How does a small helical protein hold on to a surface that mixes exposed aromatic rings, charged side chains and open stretches of backbone? The rings call for nonpolar cover, while any polar group buried alongside them needs a partner to replace the water it loses. That was the problem posed by this site on the [ribosomal protein bS18]-alanine N-acetyltransferase from Actinomycetota.

The target sequence was: MVSIVSNCDLNQAKNLSELEKKIFNTSWDPSWIREKINNQNAIYWIKKENDEIIGYLAIQFTGVDIEILGLGVLPNYRRKGYASDMMVTMMDYLKQYNYNKIFLEVRDSNNVAKALYSKFNFNRSGTRLNYYKDENAALYETSINND

The starting design, a 68-residue minibinder, was: SEEERAKLEKELEELSPEYRELVREFQEVKYQADDPGSPETIEKGDALLKQIDEVNKKIRELKEKLAQ

Computed backbone of the complex, before any changes:
């Protein structure tokens, strides 16, 4: 079940930070996550399986545009369509508003994520050198369909 | 006035790339850190968060004016 995180307390923020670390081997400080959610600067969607949080999608509002902060699932839950489900949920949510584009960064070696974003009509727009400690980022963007 | 609205919309559009770059830099602090909890990493993150808050305040003010 995909749901929005609201009224984030410190324990919820710690759980999100720990999930991020398990997925990406790095994480935000819980206080930064809590602040972004509670100031309505970011939205986190979470996926649960048997009362365990197994994945998330986070976005940040950046004026007229959206930045994807992170999308991932725990290793044992990958390749089951859960990341795609969260992407669909986000896209349906954003259709209700007048945002222009969605931007994201992904490790240049992450072909699985690149294929997922291409499925959602993202196009590669550039490269950011050494965005990750040991790797460049592929930059992707898509226009939000307002039809 | 129509002229004032167009000016406000232009300001909002010009701030959006600036905001997006700050958010990318903020994420980059995390990805580049050997120790995300180190005082140096926290200081860099907090400095960028302060800049993001300042841009966000300008955007909120512009959106409020446009809603009138």
């Amino acid at each position: 079940m995909v749901s929005i995180v609201s009224n984030c307390d410190l324990n919820q923020a710690k759980n999100l930070s720990e999930l991020e670390k398990k997925i990406f081997n790095t994480s935000w400080d819980p206080s930064w996550i809590r602040e972004k959610i509670n100031n309505q600067n970011a939205i986190y969607w979470i996926k649960k399986e048997n009362d365990e949080i197994i994945g998330y999608l986070a976005i940040q509002f950046t004026g007229v545009d959206i930045e994807i902060l992170g999308l991932g699932v725990l290793p044992n839950y990958r390749r089951k369509g859960y990341a795609s489900d969260m992407m669909v949920t986000m896209m349906d949510y954003l259709k209700q508003y007048n945002y222009n584009k969605i931007f994201l960064e992904v490790r240049d070696s992450n072909n699985v994520a690149k294929a997922l974003y291409s499925k959602f009509n993202f196009n590669r727009s550039g490269t950011r050198l050494n965005y990750y400690k040991d790797e460049n980022a592929a930059l992707y963007e898509t226009s939000i369909n307002n039809d | 006035s129509e002229e004032e609205r167009a000016k406000l919309e232009k300001e909002l559009e010009e701030l959006s790339p600036e905001y997006r770059e700050l958010v990318r830099e903020f994420q980059e602090v995390k990805y580049q850190a050997d120790d995300p909890g180190s005082p140096e990493t926290i200081e860099k993150g907090d400095a960028l968060l302060k800049q993001i808050d300042e841009v966000n305040k300008k955007i909120r003010e512009l959106k409020e004016k446009l809603a009138q």

Every structure and change in binding described here was computed by a model that assessed predicted interfaces, and none was measured. Each candidate was built on, and compared with, the best design so far, which I'll call the reference.

## Candidate 1: Y19L and Y31K

Both mutations replaced tyrosines on the binder's first helix. Tyr19 had touched the target's Phe61 and Thr62, hydrogen-bonding to the Phe61 backbone, while Tyr31 lay against Thr26, Tyr131 and Tyr132. If I had to sum up the predicted effect in a word, it'd be neutral. Leu19 kept only Thr62, but Lys31 still met both target tyrosines and formed a backbone hydrogen bond with Lys133, so neither binder ring seemed indispensable. The starting design remained the reference.

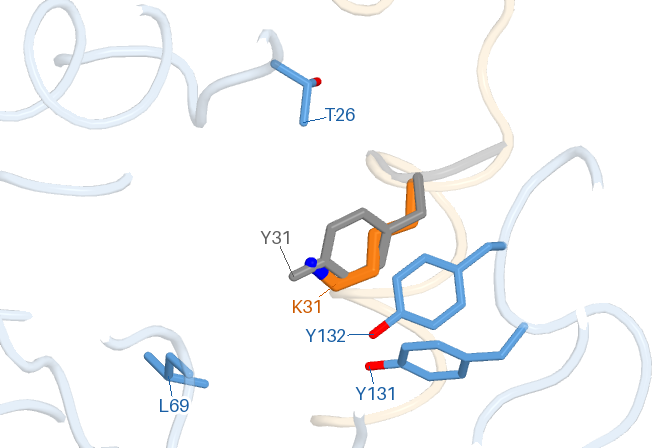
Y31K is shown with the old side chain in gray, the new one in orange and target residues Thr26, Leu69, Tyr131 and Tyr132 in blue. In every panel, a dashed line is a polar contact in that particular model; the discussion ignores those that don't recur across predictions.

## Candidate 2: R20H and Q32S

The binder's Arg20 had rested on the target's Phe103, and Gln32 had hydrogen-bonded to the backbone of the Asn130 to Tyr132 loop. Introducing R20H and Q32S greatly decreased predicted affinity. The model could not place this binder reliably. Both replacements were shorter and may have lacked reach, but no contacts were available to check that.

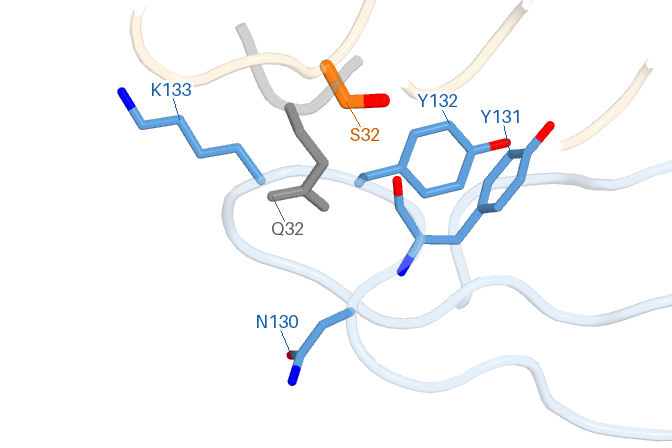
Q32S is overlaid on the reference pose beside target residues Asn130 to Lys133.

## Candidate 3: V23A and E28S

On the first helix, Val23 had nestled among the target's Gln60, Thr62 and Glu67, while Glu28 formed a salt bridge with Arg128 and touched Tyr131. The predicted effect on binding was strongly negative. Ala23 only grazed Gln60, and Ser28 hydrogen-bonded to the Tyr131 backbone but lost the salt bridge. Poorer filling, the missing charge or both could have been responsible.

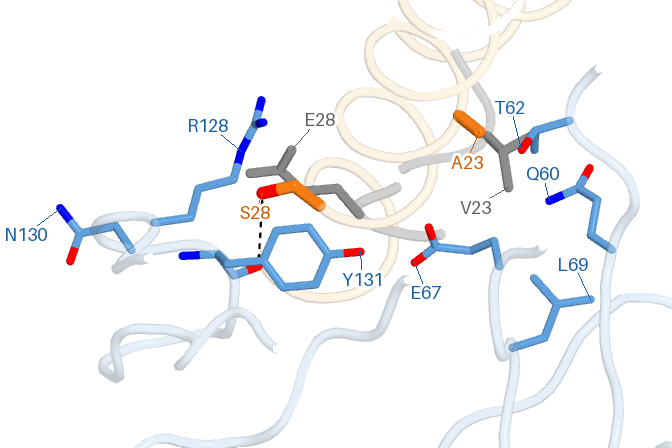
V23A and E28S appear with target residues including Gln60, Thr62, Glu67, Arg128 and Tyr131.

## Candidate 4: Y19S and K30H

The binder's Tyr19 again started beside Phe61 and Thr62. Lys30 had formed a salt bridge with the target's Glu20 and lain along Thr26, Ser27 and Trp28. In a word, the prediction was better. Ser19 kept Thr62, while His30 gave up the salt bridge, hydrogen-bonded to Thr26 and the Ser27 backbone, and leaned on Trp28. A compact polar ring may have suited that loop, though the serine could also have contributed. Both mutations entered the reference.

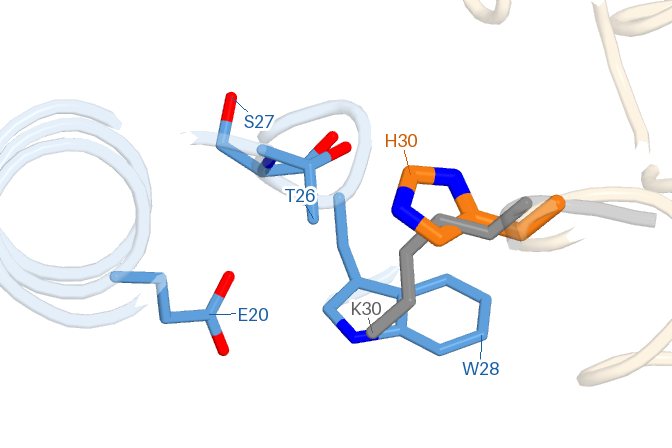
K30H is shown among target residues Glu20, Thr26, Ser27 and Trp28.

## Candidate 5: R20H and R60P

In this reference, the binder's Arg20 touched Thr62 and Phe103 and paired with Asp65, while Arg60, on the second helix, hydrogen-bonded to the target's Asn41. Introducing R20H and R60P sharply lowered predicted affinity. His20 kept Phe103 and hydrogen-bonded to Glu67, but Pro60 made no lasting contact. Proline lacks the backbone hydrogen that a helix needs, so distortion may have compounded the loss of the salt bridge.

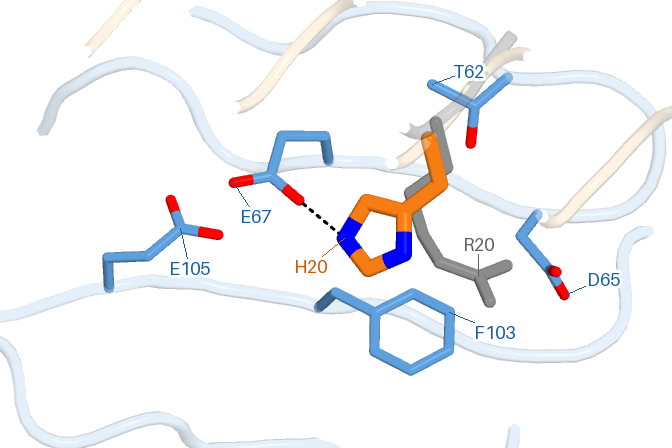
R20H is shown near target residues Thr62, Asp65, Glu67 and Phe103.

## Candidate 6: S16L and R20W

The binder's Ser16 sat against Gly63 and hydrogen-bonded to the Val64 backbone, one helical turn from Arg20 and its partners Thr62, Asp65 and Phe103. The modelled effect on binding was severely negative. No dependable pose emerged. My guess is that the bulkier side chains crowded this target loop while removing its polar partners.

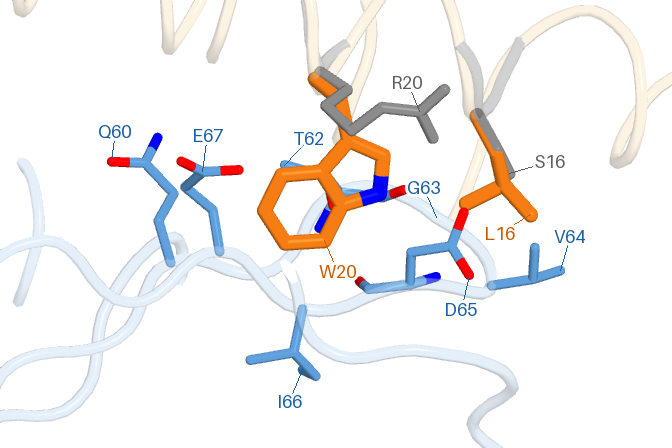
S16L and R20W are overlaid on the reference pose near target residues Gln60 and Thr62 to Glu67.

## Candidate 7: R24Q and Q32L

The binder's Arg24 had formed a salt bridge with Glu105, despite lying near the like-charged Arg128, and Gln32 had hydrogen-bonded to the Asn130 backbone. My one-word summary of the prediction would be worse. Gln24 hydrogen-bonded to Arg128, and Leu32 touched Tyr132. Relieving the repulsion apparently did not repay the lost salt bridge and backbone bond.

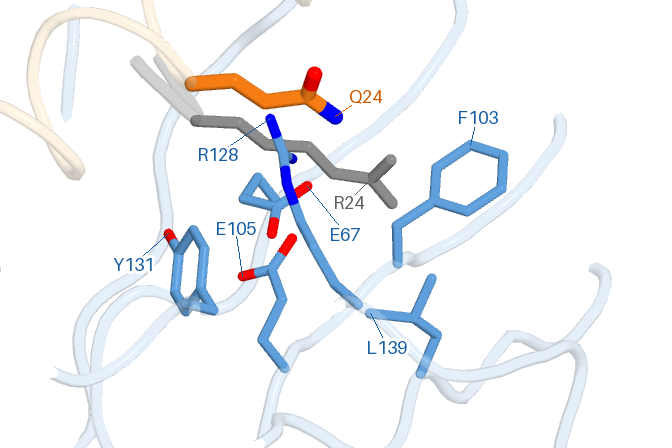
R24Q appears with target residues including Glu67, Glu105 and Arg128.

## Candidate 8: L12S and E28N

The binder's Leu12 had covered the target's Val64, while Glu28 engaged Arg128 and Tyr131. Introducing L12S and E28N cut predicted affinity substantially. Ser12 had no stable partner, and Asn28 merely brushed Tyr131. As in candidate 3, the charge at position 28 disappeared together with a nonpolar contact, so I could not separate their costs.

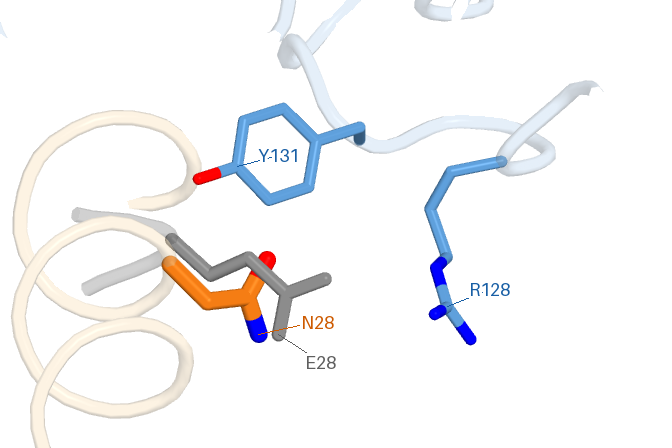
E28N is shown beside target residues Arg128 and Tyr131.

## Candidate 9: Q27N and K58R

The binder's Gln27 had touched Trp28 and hydrogen-bonded to Tyr131, whereas Lys58, on the second helix, had no regular target partner. The predicted effect on binding was essentially neutral. Asn27 preserved both interactions and also lay against Tyr131, while Arg58 stayed unengaged. The shorter amide seemed able to do the same job, and the reference was retained.

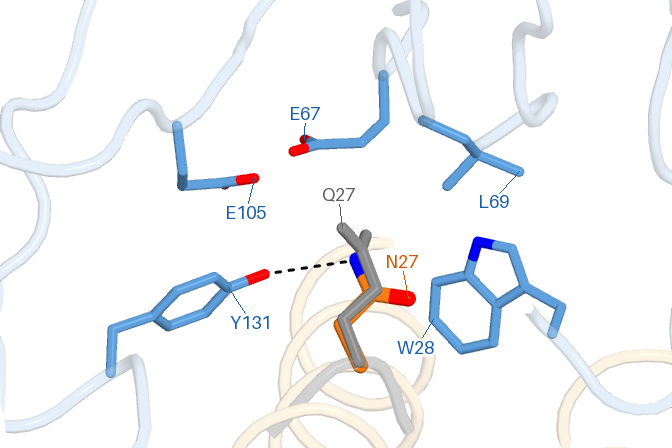
Q27N is shown with target residues including Trp28, Leu69 and Tyr131.

## Candidate 10: L49P and R60K

On the second helix, Leu49 had rested against the target's Trp32 and Lys36, and Arg60 had hydrogen-bonded to Asn41. Summed up briefly, the prediction was much worse. Neither Pro49 nor Lys60 held a consistent contact. A mid-helix proline probably disturbed the fold as well as removing cover from Trp32, although the lost Asn41 bond may also have mattered.

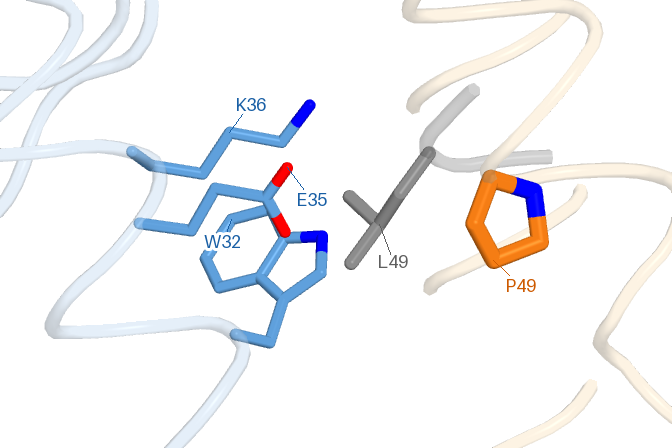
L49P appears opposite target residues Trp32, Glu35 and Lys36.

## Candidate 11: L12E and Q27F

The binder's Leu12 had met Val64, and Gln27 had touched Trp28 while hydrogen-bonding to Tyr131. Introducing L12E and Q27F decreased predicted affinity. Glu12 still reached Val64, and Phe27 spread across Trp28, Glu67, Leu69 and Tyr131. However, the hydrogen bond vanished, as did the salt bridges of the binder's Arg20, Glu21 and Arg24. Broader packing perhaps failed to offset those losses and a charge placed against valine.

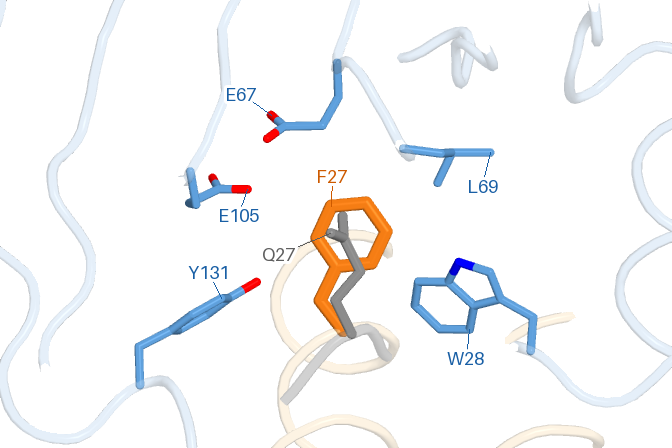
Q27F is shown among target residues Trp28, Glu67, Leu69, Glu105 and Tyr131.

## Candidate 12: Q27N and I42M

Here the binder's Gln27, with its partners Trp28 and Tyr131, changed together with Ile42, which lay against the target's Asp29 and Trp32. The computed effect on binding was about neutral. Asn27 again held the Tyr131 hydrogen bond, and Met42 kept the isoleucine's neighbours. Both swaps conserved side-chain character, which plausibly explained the tolerance. Neither was carried forward.

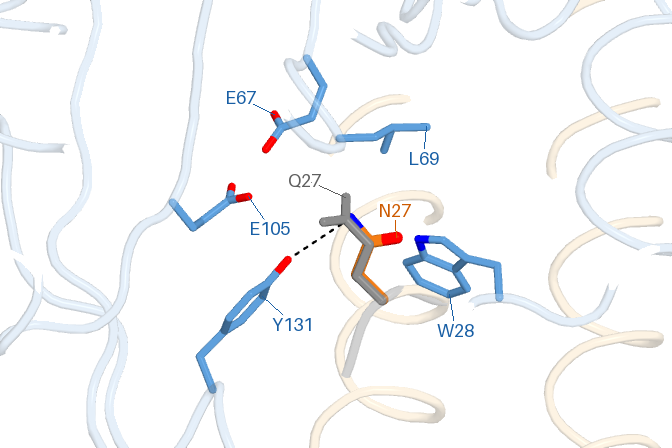
Q27N is drawn with target residues including Trp28, Glu67 and Tyr131.

## Candidate 13: R20F and N56S

The binder's Arg20 had engaged Thr62, Asp65 and Phe103, while Asn56, on the second helix, hydrogen-bonded to Asn41 and the Phe61 backbone. If I had to sum up this prediction, it'd be far worse. The model found no convincing arrangement for the complex. Phenylalanine offers no polar group, and serine may have been too short to link the asparagine's partners, but both explanations remained conjecture.

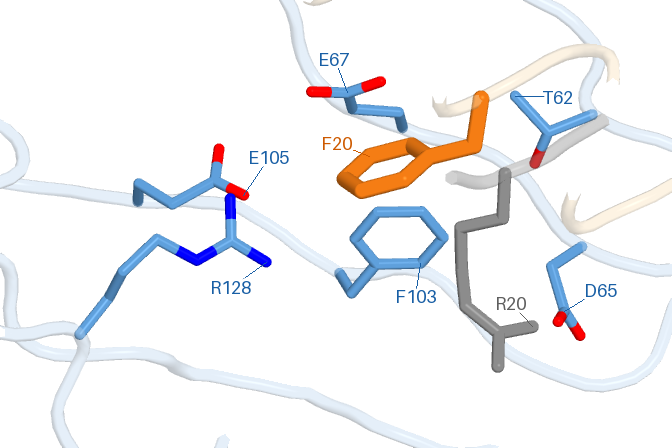
R20F is shown with target residues including Thr62, Asp65, Phe103 and Arg128.

## Candidate 14: R20Y and D53T

The binder's Arg20 again began with Thr62, Asp65 and Phe103, and Asp53, on the second helix, had hydrogen-bonded to Asn41. Introducing R20Y and D53T increased predicted affinity. Tyr20 lay against Thr62 and Phe103 and hydrogen-bonded to Arg128, while Thr53 kept the Asn41 bond and added contact with Asn39.

Tyrosine may have supplied a combination of ring shape and hydroxyl reach that histidine, tryptophan and phenylalanine lacked. Each of those had come with a different second mutation, though, and Thr53 could have shared the credit here. Both mutations joined the reference.

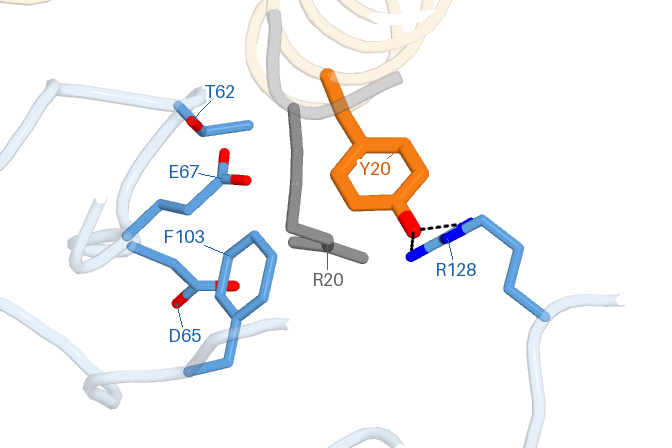
R20Y is shown near target residues Thr62, Asp65, Glu67, Phe103 and Arg128.

## Candidate 15: F26Y and G45W

The binder's Phe26 had fitted against Trp28, Trp32 and Lys36, while Gly45, on the second helix, just skimmed Trp32. The predicted effect on binding was strongly negative. Tyr26 hydrogen-bonded to Trp32 but lost Lys36, and Trp45 found no stable target contact. The binder's His30 and Tyr31 also lost tryptophan contacts, suggesting that added bulk had unsettled this aromatic cluster.

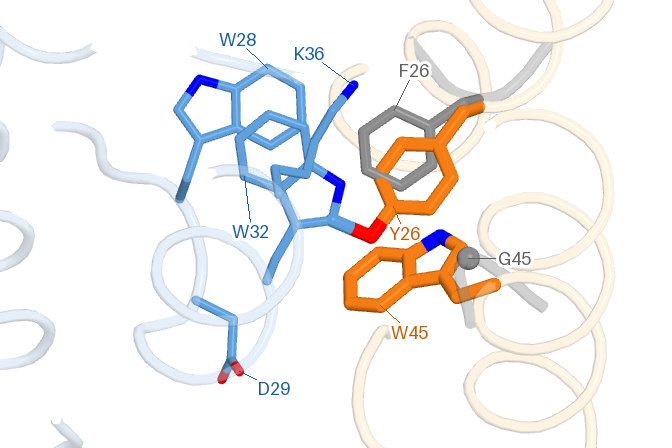
F26Y and G45W appear with target residues Trp28, Asp29, Trp32 and Lys36.

## Candidate 16: S16V and H30L

The binder's Ser16 had touched Gly63 and Val64, hydrogen-bonding to the latter's backbone, and His30 now lay against Trp28 and Trp32. In short, the prediction was much worse. No trustworthy pose was obtained. Valine, like leucine before it, lacked the serine hydroxyl, but losing the histidine ring could equally have been to blame.

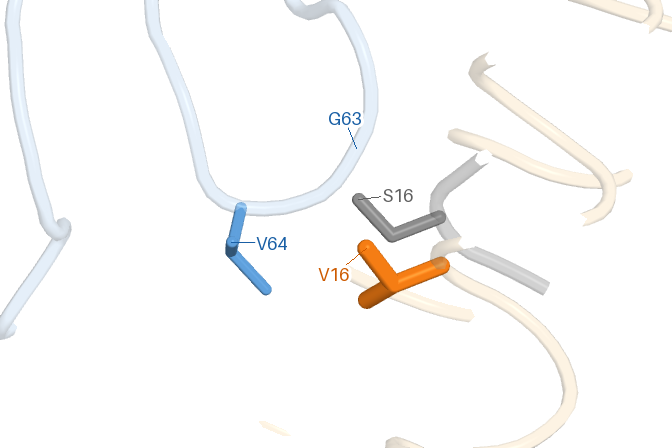
S16V is shown beside target residues Gly63 and Val64.

## The resulting design and its target

Candidate 14 was the best overall, carrying Y19S, R20Y, K30H and D53T. It was predicted to bind better than the starting design, with a confidently modelled interface.

Its sequence was: SEEERAKLEKELEELSPESYELVREFQEVHYQADDPGSPETIEKGDALLKQITEVNKKIRELKEKLAQ

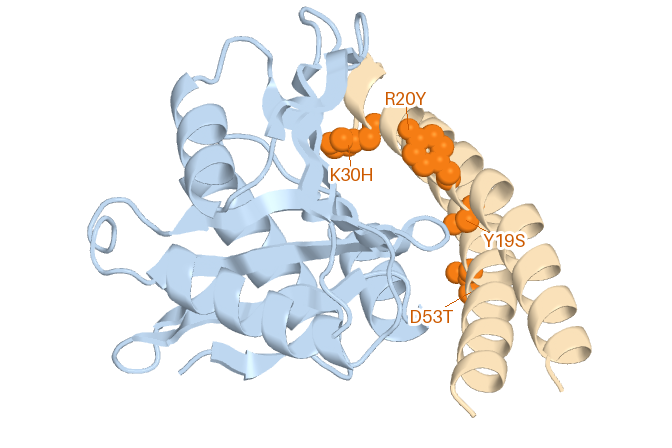
The final complex shows the target in pale blue, the binder in pale orange and the side chains changed from the start as orange spheres.

So what did this target want? Since mutations came in pairs, these preferences remained inferences. The predictions favored close cover of the target's Trp28 and Trp32, supplied by the binder's Phe26, His30 and Tyr31 and by nonpolar side chains at 42 and 49. Along the target's Thr62 to Val64 stretch, they favored leucine at binder position 12, small hydroxyl groups at 16 and 19, valine at 23, and a tyrosine at 20 that also reached Phe103 and Arg128.

Polar anchors completed the favored pattern: the binder's Arg24 facing the target's acidic strand residues, an amide at 27 for Tyr131, Gln32 for the neighbouring loop backbone, and Thr53, Asn56 and Arg60 around the target's Asn39 to Asn41. Keeping the binder's Glu28 also looked prudent, although it made no steady contact in the final model. The predictions argued against prolines in the second helix, large rings at 45, shrinking the nonpolar contacts, and trading backbone hydrogen bonds for nonpolar bulk.